Designing a nanobody against a helix-turn-helix regulator

Our target ends in a phenylalanine, whose aromatic ring sits among the side chains of a 121-residue nanobody. The target is a helix-turn-helix transcriptional regulator from Alphaproteobacteria. All the structures and binding outcomes here are computed predictions, and none comes from an assay.

Target sequence: MTGDPEYIPEGRRERDSTVGQRLRELRKERGLSIAVLAKASGVPGSTISKIENGQLNPSLVHAINLASALDANLGFLVRPQDAHADFVVHRKVLRDAIRYPELALELQDLSCDSSRGILEARIGRIGPGAHSGKEGMRHKGEELCHVLEGRLRYELQDETIVLEKGGTLHFKCDRPHRWVNEAEGETTVLWVFSDGLSF

Starting nanobody: QVQLVESGGGSVQAGGSLRLSCAASGYTFRRYLMAWFRQAPGKGDERVAVIRISSGITNYADSVKGRFTISQDNAKNTVYLQMNSLKPEDTALYYCASKEGPPHVPSPINWGQGTQVTVSS

The two are predicted to dock like this:
């Protein structure tokens, strides 16, 4: 089945491969035996075998040495997806906003672009009369919009939905959608979405 | 107005390596994503690598995983594509792109003109 690549499909999930499976694939692609890779990397062959078979997680030093010997991307071999703290706390006042004067829009990042999760969040400040454009937007993922102040109209394919303070809309983004500020003044929203790598 | 200028293309034998650069110039502080695309003769465009500028999160096309690496030098507003273990099917015009906002905001995509990479067997 030949897929026509959308320029920015949802981050296509590789099948769930382990570090060991990725290591084995790279080694075989390069035509190396375990013994040859051991000599080139300085990592014992028994250690390489255990890593490939899922019996051992490589240390950072081993991972660096293996990737170097394979002339390969360390980030591909060792993914950070399992690393670390389960949560992040920001107690500071909101981060610097990014301005889009052509849209009368200002976005403040609440998610800090953390690599630990799939959600991104922004506070949006939308000027009077502002809108996302004449044509509907379409993306992969899901989006949630919660109105903190003001009044925002969504055109969601063939539905028109008006959100006032306290209103929330949650939808899959492959539905064409656009928004329009219907307040006399600024509308403030919380936006949450799940695909930050879409072009 | 942002301009993207690619460099580093050329001819190389299969199994070889090249490093492409994409320098962004112009007056902007809103780089959200930068990416490398390629267009092979008679084929449509393929996004080969993308990087989220602020976080460094990356993604790659299946065809280049493990062989290509996107990286950035934000002091120079430049992204790189390190291409290792090159194959004849990697022959293409390689060009970079930048996007200035997240997906829920319509923002223009800036395109470079590209640099040719040719891989001979």
């Amino acid at each position: 089945m030949t897929g026509d690549p959308e320029y920015i499909p949802e981050g296509r999930r590789e099948r769930d491969s382990t570090v060991g499976q990725r290591l084995r694939e790279l080694r075989k692609e390069r035509g190396l035996s375990i013994a040859v890779l051991a000599k080139a990397s300085g990592v014992p062959g028994s250690t390489i075998s255990k890593i490939e078979n899922g019996q051992l997680n490589p240390s950072l030093v081993h991972a660096i040495n293996l990737a170097s010997a394979l002339d390969a991307n360390l980030g591909f071999l060792v993914r950070p997806q399992d690393a670390h703290a389960d949560f992040v706390v920001h107690r500071k006042v909101l981060r610097d906003a990014i301005r889009y004067p052509e849209l009368a829009l200002e976005l403040q990042d609440l998610s800090c672009d953390s690599s630990r999760g799939i959600l991104e969040a922004r506070i949006g400040r939308i000027g009077p009369g502002a809108h996302s454009g004449k044509e509907g937007m379409r993306h992969k993922g899901e989006e949630l919009c919660h109105v903190l102040e003001g009044r925002l109209r969504y055109e969601l394919q063939d539905e028109t939905i008006v959100l006032e303070k306290g209103g929330t809309l949650h939808f899959k983004c492959d539905r064409p959608h656009r928004w329009v500020n219907e307040a006399e003044g600024e509308t403030t929203v919380l936006w949450v979405f799940s695909d930050g790598l879409s072009f | 107005q942002v301009q993207l200028v690619e460099s580093g293309g050329g001819s190389v034998q299969a199994g070889g390596s090249l490093r492409l650069s994409c320098a962004a110039s112009g007056y902007t502080f809103r780089r959200y994503l930068m990416a490398w695309f390629r267009q092979a003769p008679g084929k449509g465009d393929e996004r080969v690598a993308v990087i989220r500028i602020s976080s460094g999160i990356t993604n790659y096309a299946d065809s280049v995983k493990g062989r290509f690496t996107i990286s950035q030098d934000n002091a120079k507003n430049t992204v790189y594509l390190q291409m290792n273990s090159l194959k004849p099917e990697d022959t293409a015009l390689y060009y970079c792109a930048s996007k200035e906002g997240p997906p829920h905001v319509p923002s223009p995509i800036n395109w470079g003109q590209g640099t040719q990479v040719t891989v001979s067997s």

That phenylalanine, target F199, is surrounded by binder L33, A35, F37, V50, A97, K99 and I109. Nearby, the binder's third loop, CDR3, lies across target Y100, H139, W191 and F193. We compare each trial with the best design so far, the baseline.

Trial 1 is R52S/S98V/P103G. Binder R52, in CDR2, sits near the like-charged target R122. In CDR3, S98 grazes target F199, while P103 rests against target H139 and F193, its backbone hydrogen-bonded to the histidine. Following these changes, the predicted complex is less stable. No reliable pose emerges, so contacts cannot explain the loss, though glycine may loosen a loop that proline held in shape.

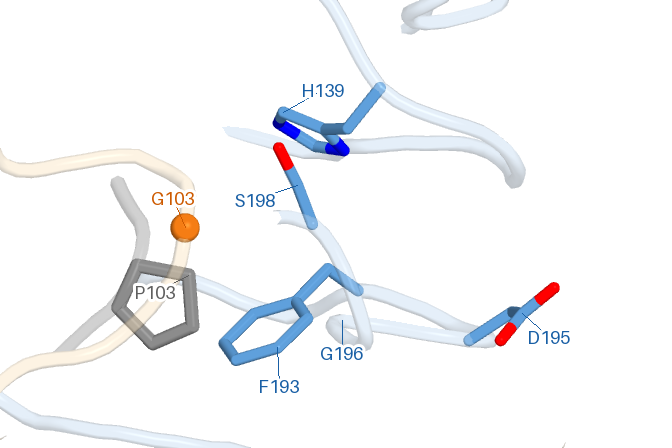
P103G beside target H139 and F193, with the old side chain in gray, the new in orange and target residues in blue. These views use one predicted model apiece and draw its polar contacts as dashes; only those that persist from model to model count as bonds in the text.

Trial 2 makes R52T alone, replacing that same arginine near target R122. Relative to the baseline, it makes the nanobody a poorer predicted binder. The pose is uncertain, but the arginine apparently offers something that outweighs any repulsion from its neighbor.

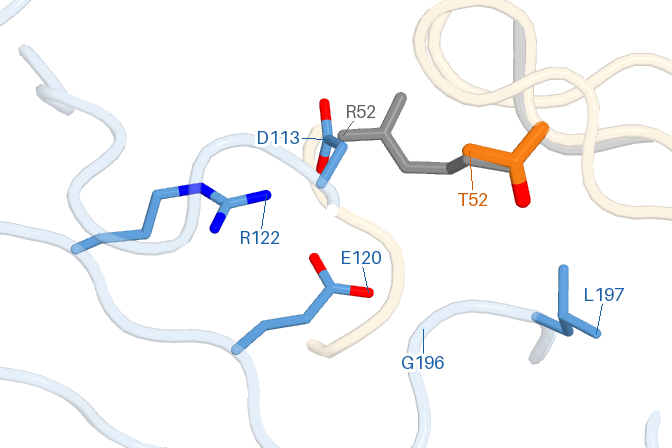
R52T laid onto the earlier design's pose, near target E120, R122 and L197.

Trial 3 is A35D/P102F. Binder A35, in CDR1, touches target F199, and P102, in CDR3, touches target L107 and F193. The variant's modelled binding underperforms the baseline. Without a dependable pose, we can only suspect that a charge beside the terminal ring, or extra bulk in CDR3, fits poorly.

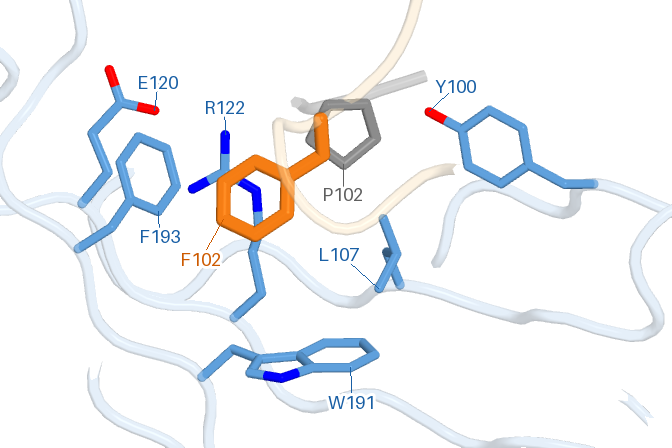
P102F among target Y100, L107, R122 and F193.

Trial 4 is Y32E/R52N/G101I. Binder Y32 hydrogen-bonds to target E120 and the G196 backbone, R52 neighbors target R122, and G101 brushes target Y100. With these changes, the computed complex is far less stable, and its geometry is unresolved. A glutamate facing target E120 could be repelled, but we cannot separate the three effects.

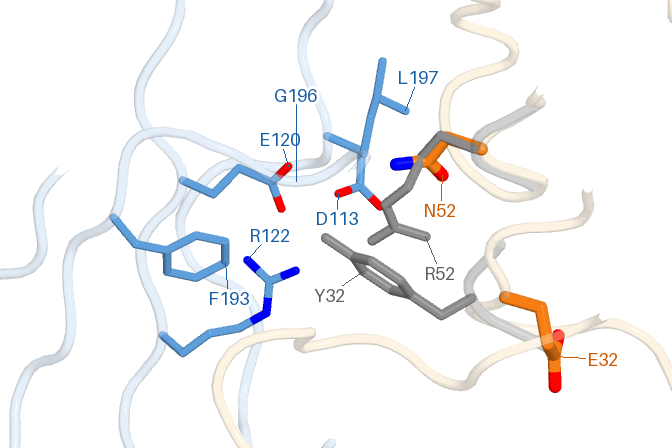
R52N and Y32E laid onto the earlier design's pose, near target E120, R122 and G196.

Trial 5, still from the starting design, is S55Q/I57R/P102E. In CDR2, S55 touches target D113 and I57 touches target S115, while P102 lies against target L107 and F193. The changes make a far better predicted binder, which becomes the baseline.

The pose shifts. Binder R57 forms a salt bridge with target E120 and leans on L197, and binder E102 forms one with target R122 while contacting Y100 and L107. Binder Q55 makes only glancing contact, and binder R30 loses its contacts. Matching the target's adjacent acid and base with opposite charges plausibly drives the gain, although no change is tested alone.

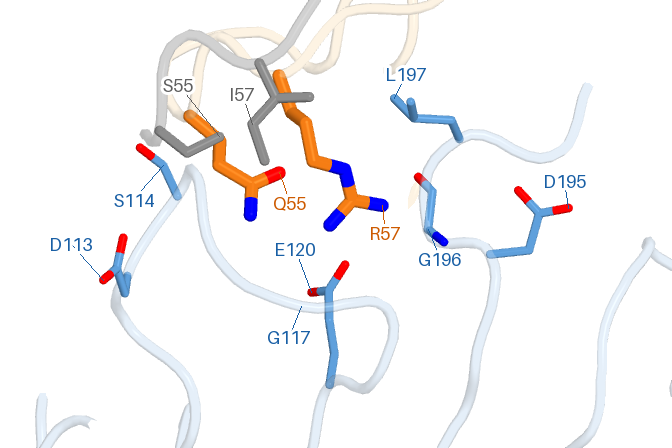
I57R and S55Q near target D113, S114, E120 and L197.

Trial 6 is M34F/S98T/E102L. Binder M34 and S98 scarcely reach target F199, and binder E102 pairs with target R122. The variant's predicted binding falls far below the baseline. In a shifted pose, binder F34 and T98 remain peripheral, while L102 touches target Y100 and R122 but cannot form a salt bridge. The lost charge pair is the likeliest cost.

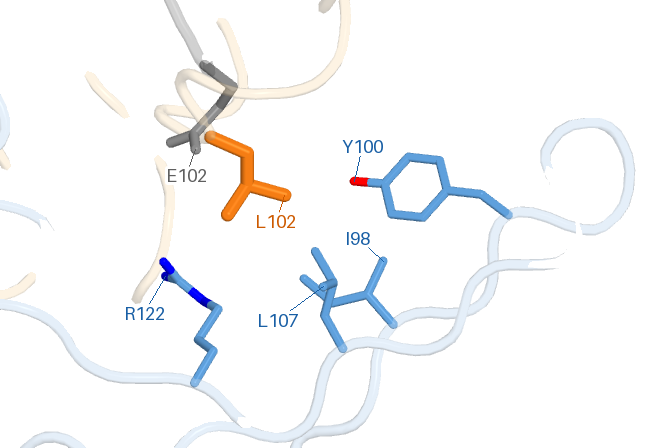
E102L beside target Y100, L107 and R122.

Trial 7 is L33D/S98R. Binder L33, in CDR1, lies against target L197 and F199, and S98 just reaches that ring. After these changes, the modelled complex is less stable. The pose moves, binder D33 keeps only target L197, and R98 finds no lasting partner. Binder R57 gains a salt bridge with target D195, but this seems too little to offset placing charges by a hydrophobic tail.

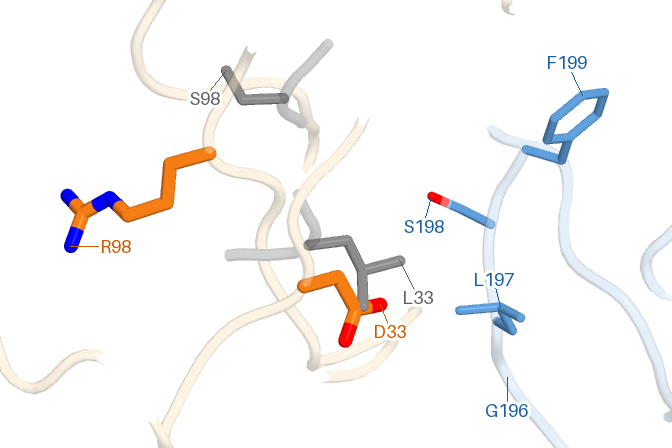
L33D and S98R near target L197, S198 and F199.

Trial 8 is R57H/P103D. Binder R57 pairs with target E120 and touches L197, while P103 meets target H139 and F193. Against the baseline, this is a far poorer predicted binder. The pose shifts, and binder H57 contacts target R116 and L197 without the salt bridge. Binder D103 keeps the proline's neighbors, putting an acid against aromatic rings. Either could be costly.

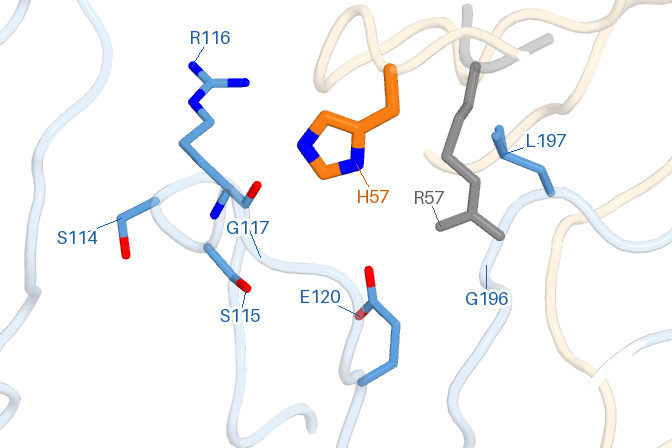
R57H near target R116, E120 and L197.

Trial 9 is T58L, at a CDR2 position that only skims target L197. The variant's computed binding outperforms the baseline, and we carry it forward. The leucine itself still hardly touches the target. Elsewhere, binder R30 regains target Y100 and its salt bridge with target E102, and binder K99 hydrogen-bonds to the target S198 backbone. The benefit may be indirect, through how the loops settle.

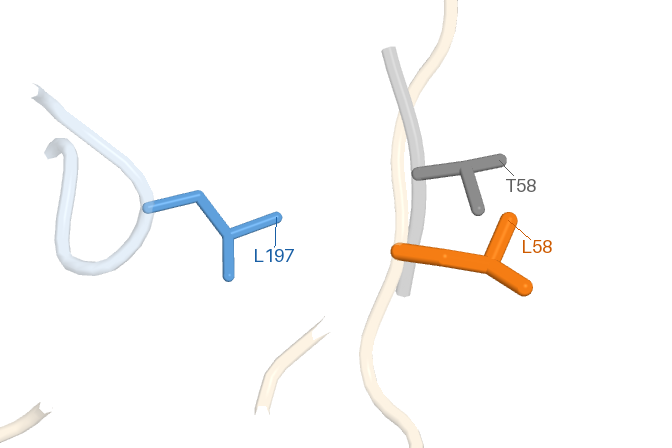
T58L beside target L197.

Trial 10 is R52D. By now binder R52, though still near target R122, forms a salt bridge with target E120, hydrogen-bonds to the G196 backbone and touches L197. Following R52D, the predicted complex is less stable. The aspartate merely brushes target L197, and in the shifted pose binder R31 takes over target E120 and G196. As with threonine, a shorter side chain without positive charge seems unable to do the arginine's job.

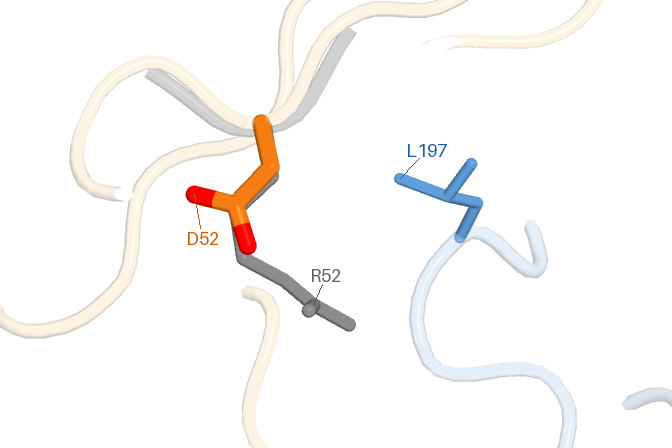
R52D near target L197, with the old binder laid onto the new pose.

Trial 11 is R31T/L58G/E100G. Binder R31 touches target I98 and pairs with D109, close to R122. Binder L58 skims target L197, and E100 hydrogen-bonds to target Y100. Together the changes make a poorer predicted binder. Binder T31 and G58 have no steady partners, G100 hardly reaches the tyrosine, and R57 loses its bridge to target E120. The smaller residues probably give up too much contact.

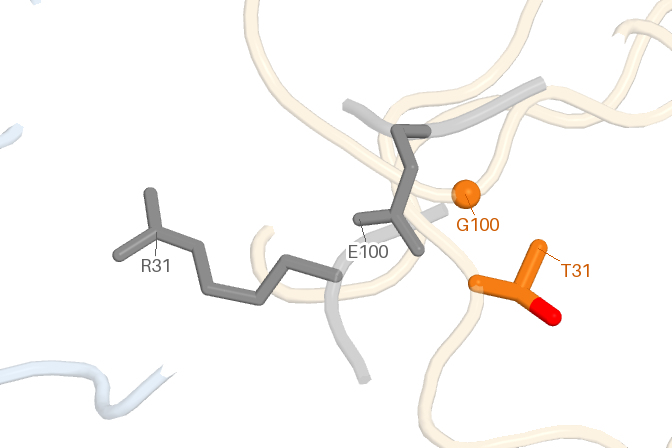
R31T and E100G, with the old binder laid onto the new pose and no target residue close enough to draw.

Trial 12 is L58P/V105A. Binder L58 sits at the edge of target L197, and V105, in CDR3, nestles against target Y100 and L103. The variant's modelled binding greatly underperforms the baseline. The pose changes, binder A105 retains only the tyrosine, P58 has no steady contact, and binder R30 and R31 lose their salt bridges. Alanine may underfill the hydrophobic patch, and proline may distort CDR2.

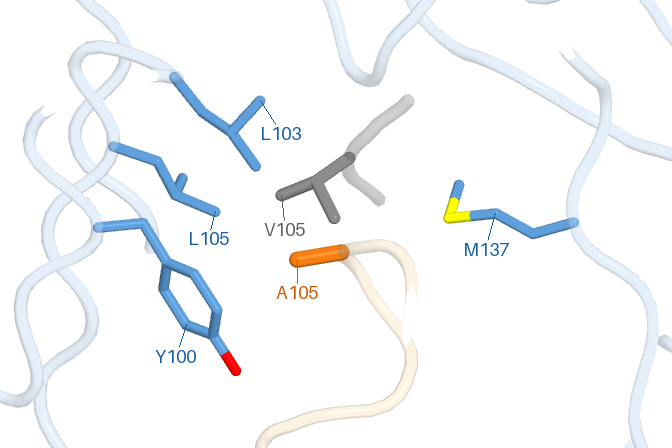
V105A among target Y100, L103, L105 and M137.

Trial 13 is I109L, at a CDR3 residue that touches target F199. After this change, the predicted complex is about equally stable, and the baseline keeps isoleucine. Leucine meets the same ring, suggesting that either hydrophobic shape serves.

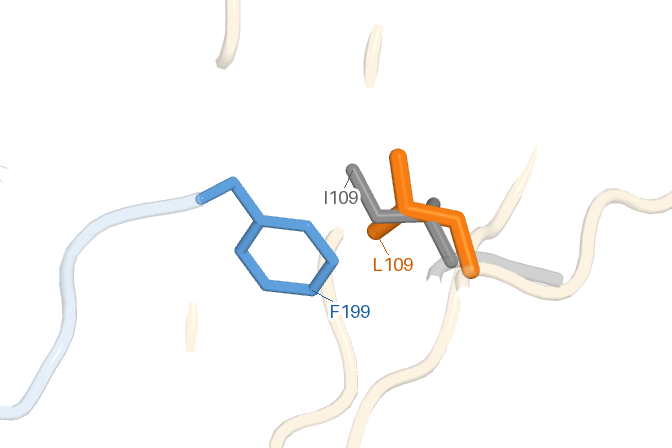
I109L beside target F199.

Trial 14 is R30H/Q55S. Binder R30 touches target Y100 and pairs with target E102, while Q55 hydrogen-bonds to the target C112 backbone. Relative to the baseline, this is a better predicted binder, and both changes are kept.

Binder H30 makes no steady contact, and S55 makes only faint ones. However, binder R31 now takes up target Y100 and E102, leaving target D109 and the like-charged R122, and binder S54 settles against target I98. The gain may come from these rearranged neighbors.

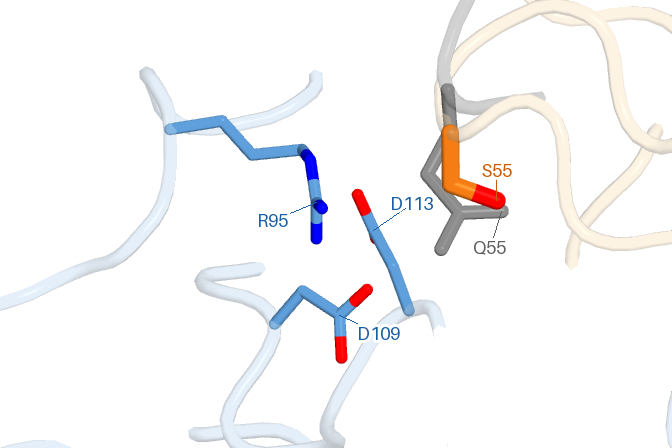
Q55S near target R95, D109 and D113, with the old binder laid onto the new pose.

Trial 15 is R31T/S54R/G101S. Binder R31 engages target I98, Y100 and E102, S54 touches target I98, and G101 grazes target Y100 and G196. The variant's computed binding trails the baseline by a wide margin. In a shifted pose, binder R54 still meets target I98 and S101 meets target Y100, but T31 holds nothing. Both variants containing R31T fare worse, which points to that arginine without isolating it.

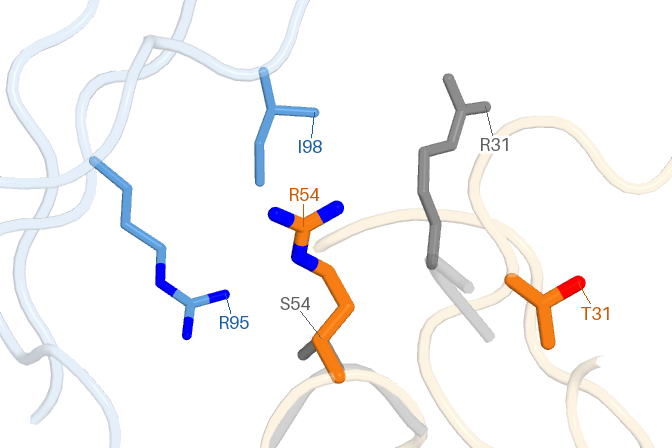
R31T and S54R near target R95 and I98, with the old binder laid onto the new pose.

Trial 16 is L33N, replacing the leucine that lies against target L197 and F199. Following L33N, the modelled complex is far less stable. The asparagine still touches the ring and hydrogen-bonds to the target backbone at G196 and S198, but loses L197. Binder R47 and R52 also lose contacts with that leucine. New hydrogen bonds largely replace bonds to water, so they probably cannot repay the lost hydrophobic packing.

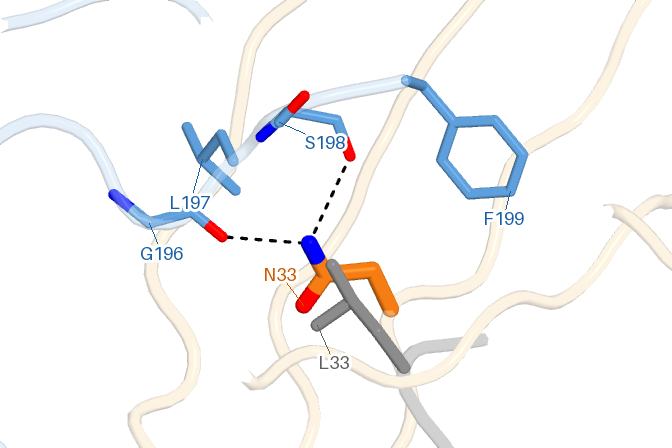
L33N beside target G196, L197, S198 and F199.

Trial 17 is S54G/K99R. Binder S54 touches target I98, and K99 lies along target F199 while hydrogen-bonding to the S198 backbone. These changes make a far poorer predicted binder. Binder G54 loses its contact, and binder R99 keeps the ring but drops the hydrogen bond. Arginine's broader tip may not fit where lysine does, though the glycine could also be responsible.

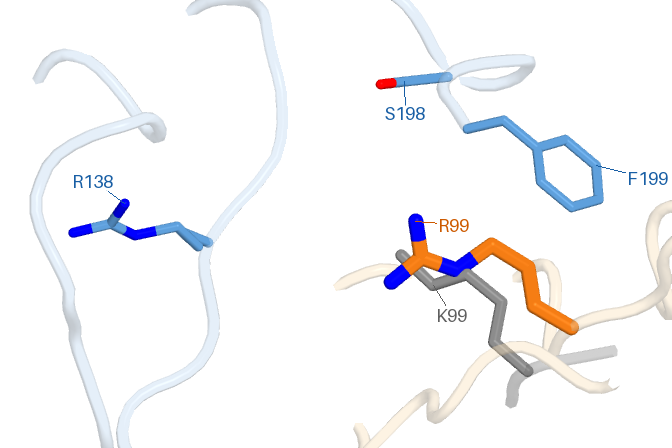
K99R near target R138, S198 and F199.

Trial 18 is S55D/R57F. Binder S55 lightly touches target R95, D109 and D113. Binder R57 pairs with target E120, hydrogen-bonds to the G117 backbone and contacts L197. The variant's predicted binding underperforms the baseline. The pose shifts, binder F57 keeps only target L197, and D55 sits near target E120. That acid loses a positive partner and gains a negative neighbor, a likely reason for the decline.

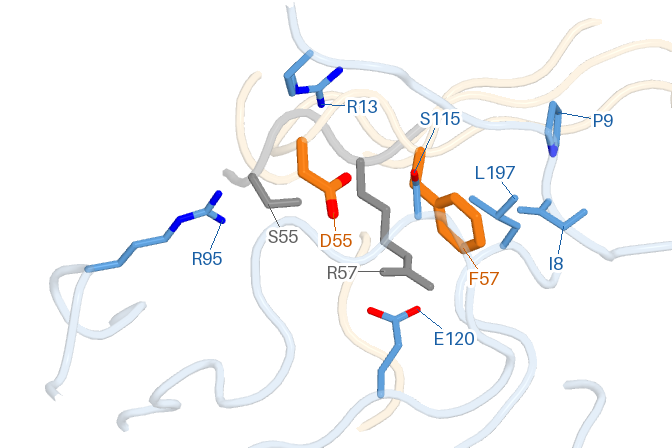
R57F and S55D near target R95, S115, E120 and L197.

The best design is therefore the one from trial 14. It carries R30H/I57R/T58L/P102E, has serine back at position 55, and is predicted to bind far better than the start, with a confidently modelled interface.

Final sequence: QVQLVESGGGSVQAGGSLRLSCAASGYTFHRYLMAWFRQAPGKGDERVAVIRISSGRLNYADSVKGRFTISQDNAKNTVYLQMNSLKPEDTALYYCASKEGEPHVPSPINWGQGTQVTVSS

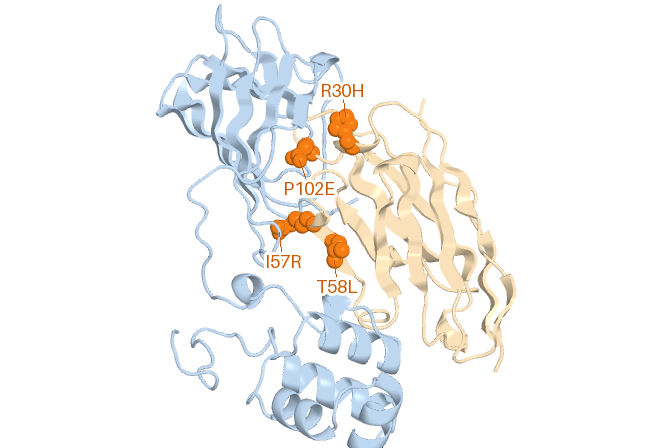
The whole final complex, with the target in pale blue, the binder in pale orange and side chains that differ from the start as orange spheres.

So what does this target want? The predictions favor a hydrophobic cradle for its L197 and F199, built from binder L33, A35, F37, V50 and A97, with isoleucine or leucine at 109 and K99 reaching the target backbone. Leucine at 33 has the clearest support.

They also favor complementary charges: binder R52 and R57 for target E120, binder E102 for target R122, and binder R31 for target E102. Of these, only position 52 is tested alone. Binder P103 and V105 appear to suit the aromatic and aliphatic surface under CDR3, and leucine is preferred at 58 despite making little contact.

The predictions argue against polar or acidic residues in the cradle, against replacing the paired charges, and, less certainly, against trimming the CDR3 side chains that touch the target or exchanging binder K99 for arginine.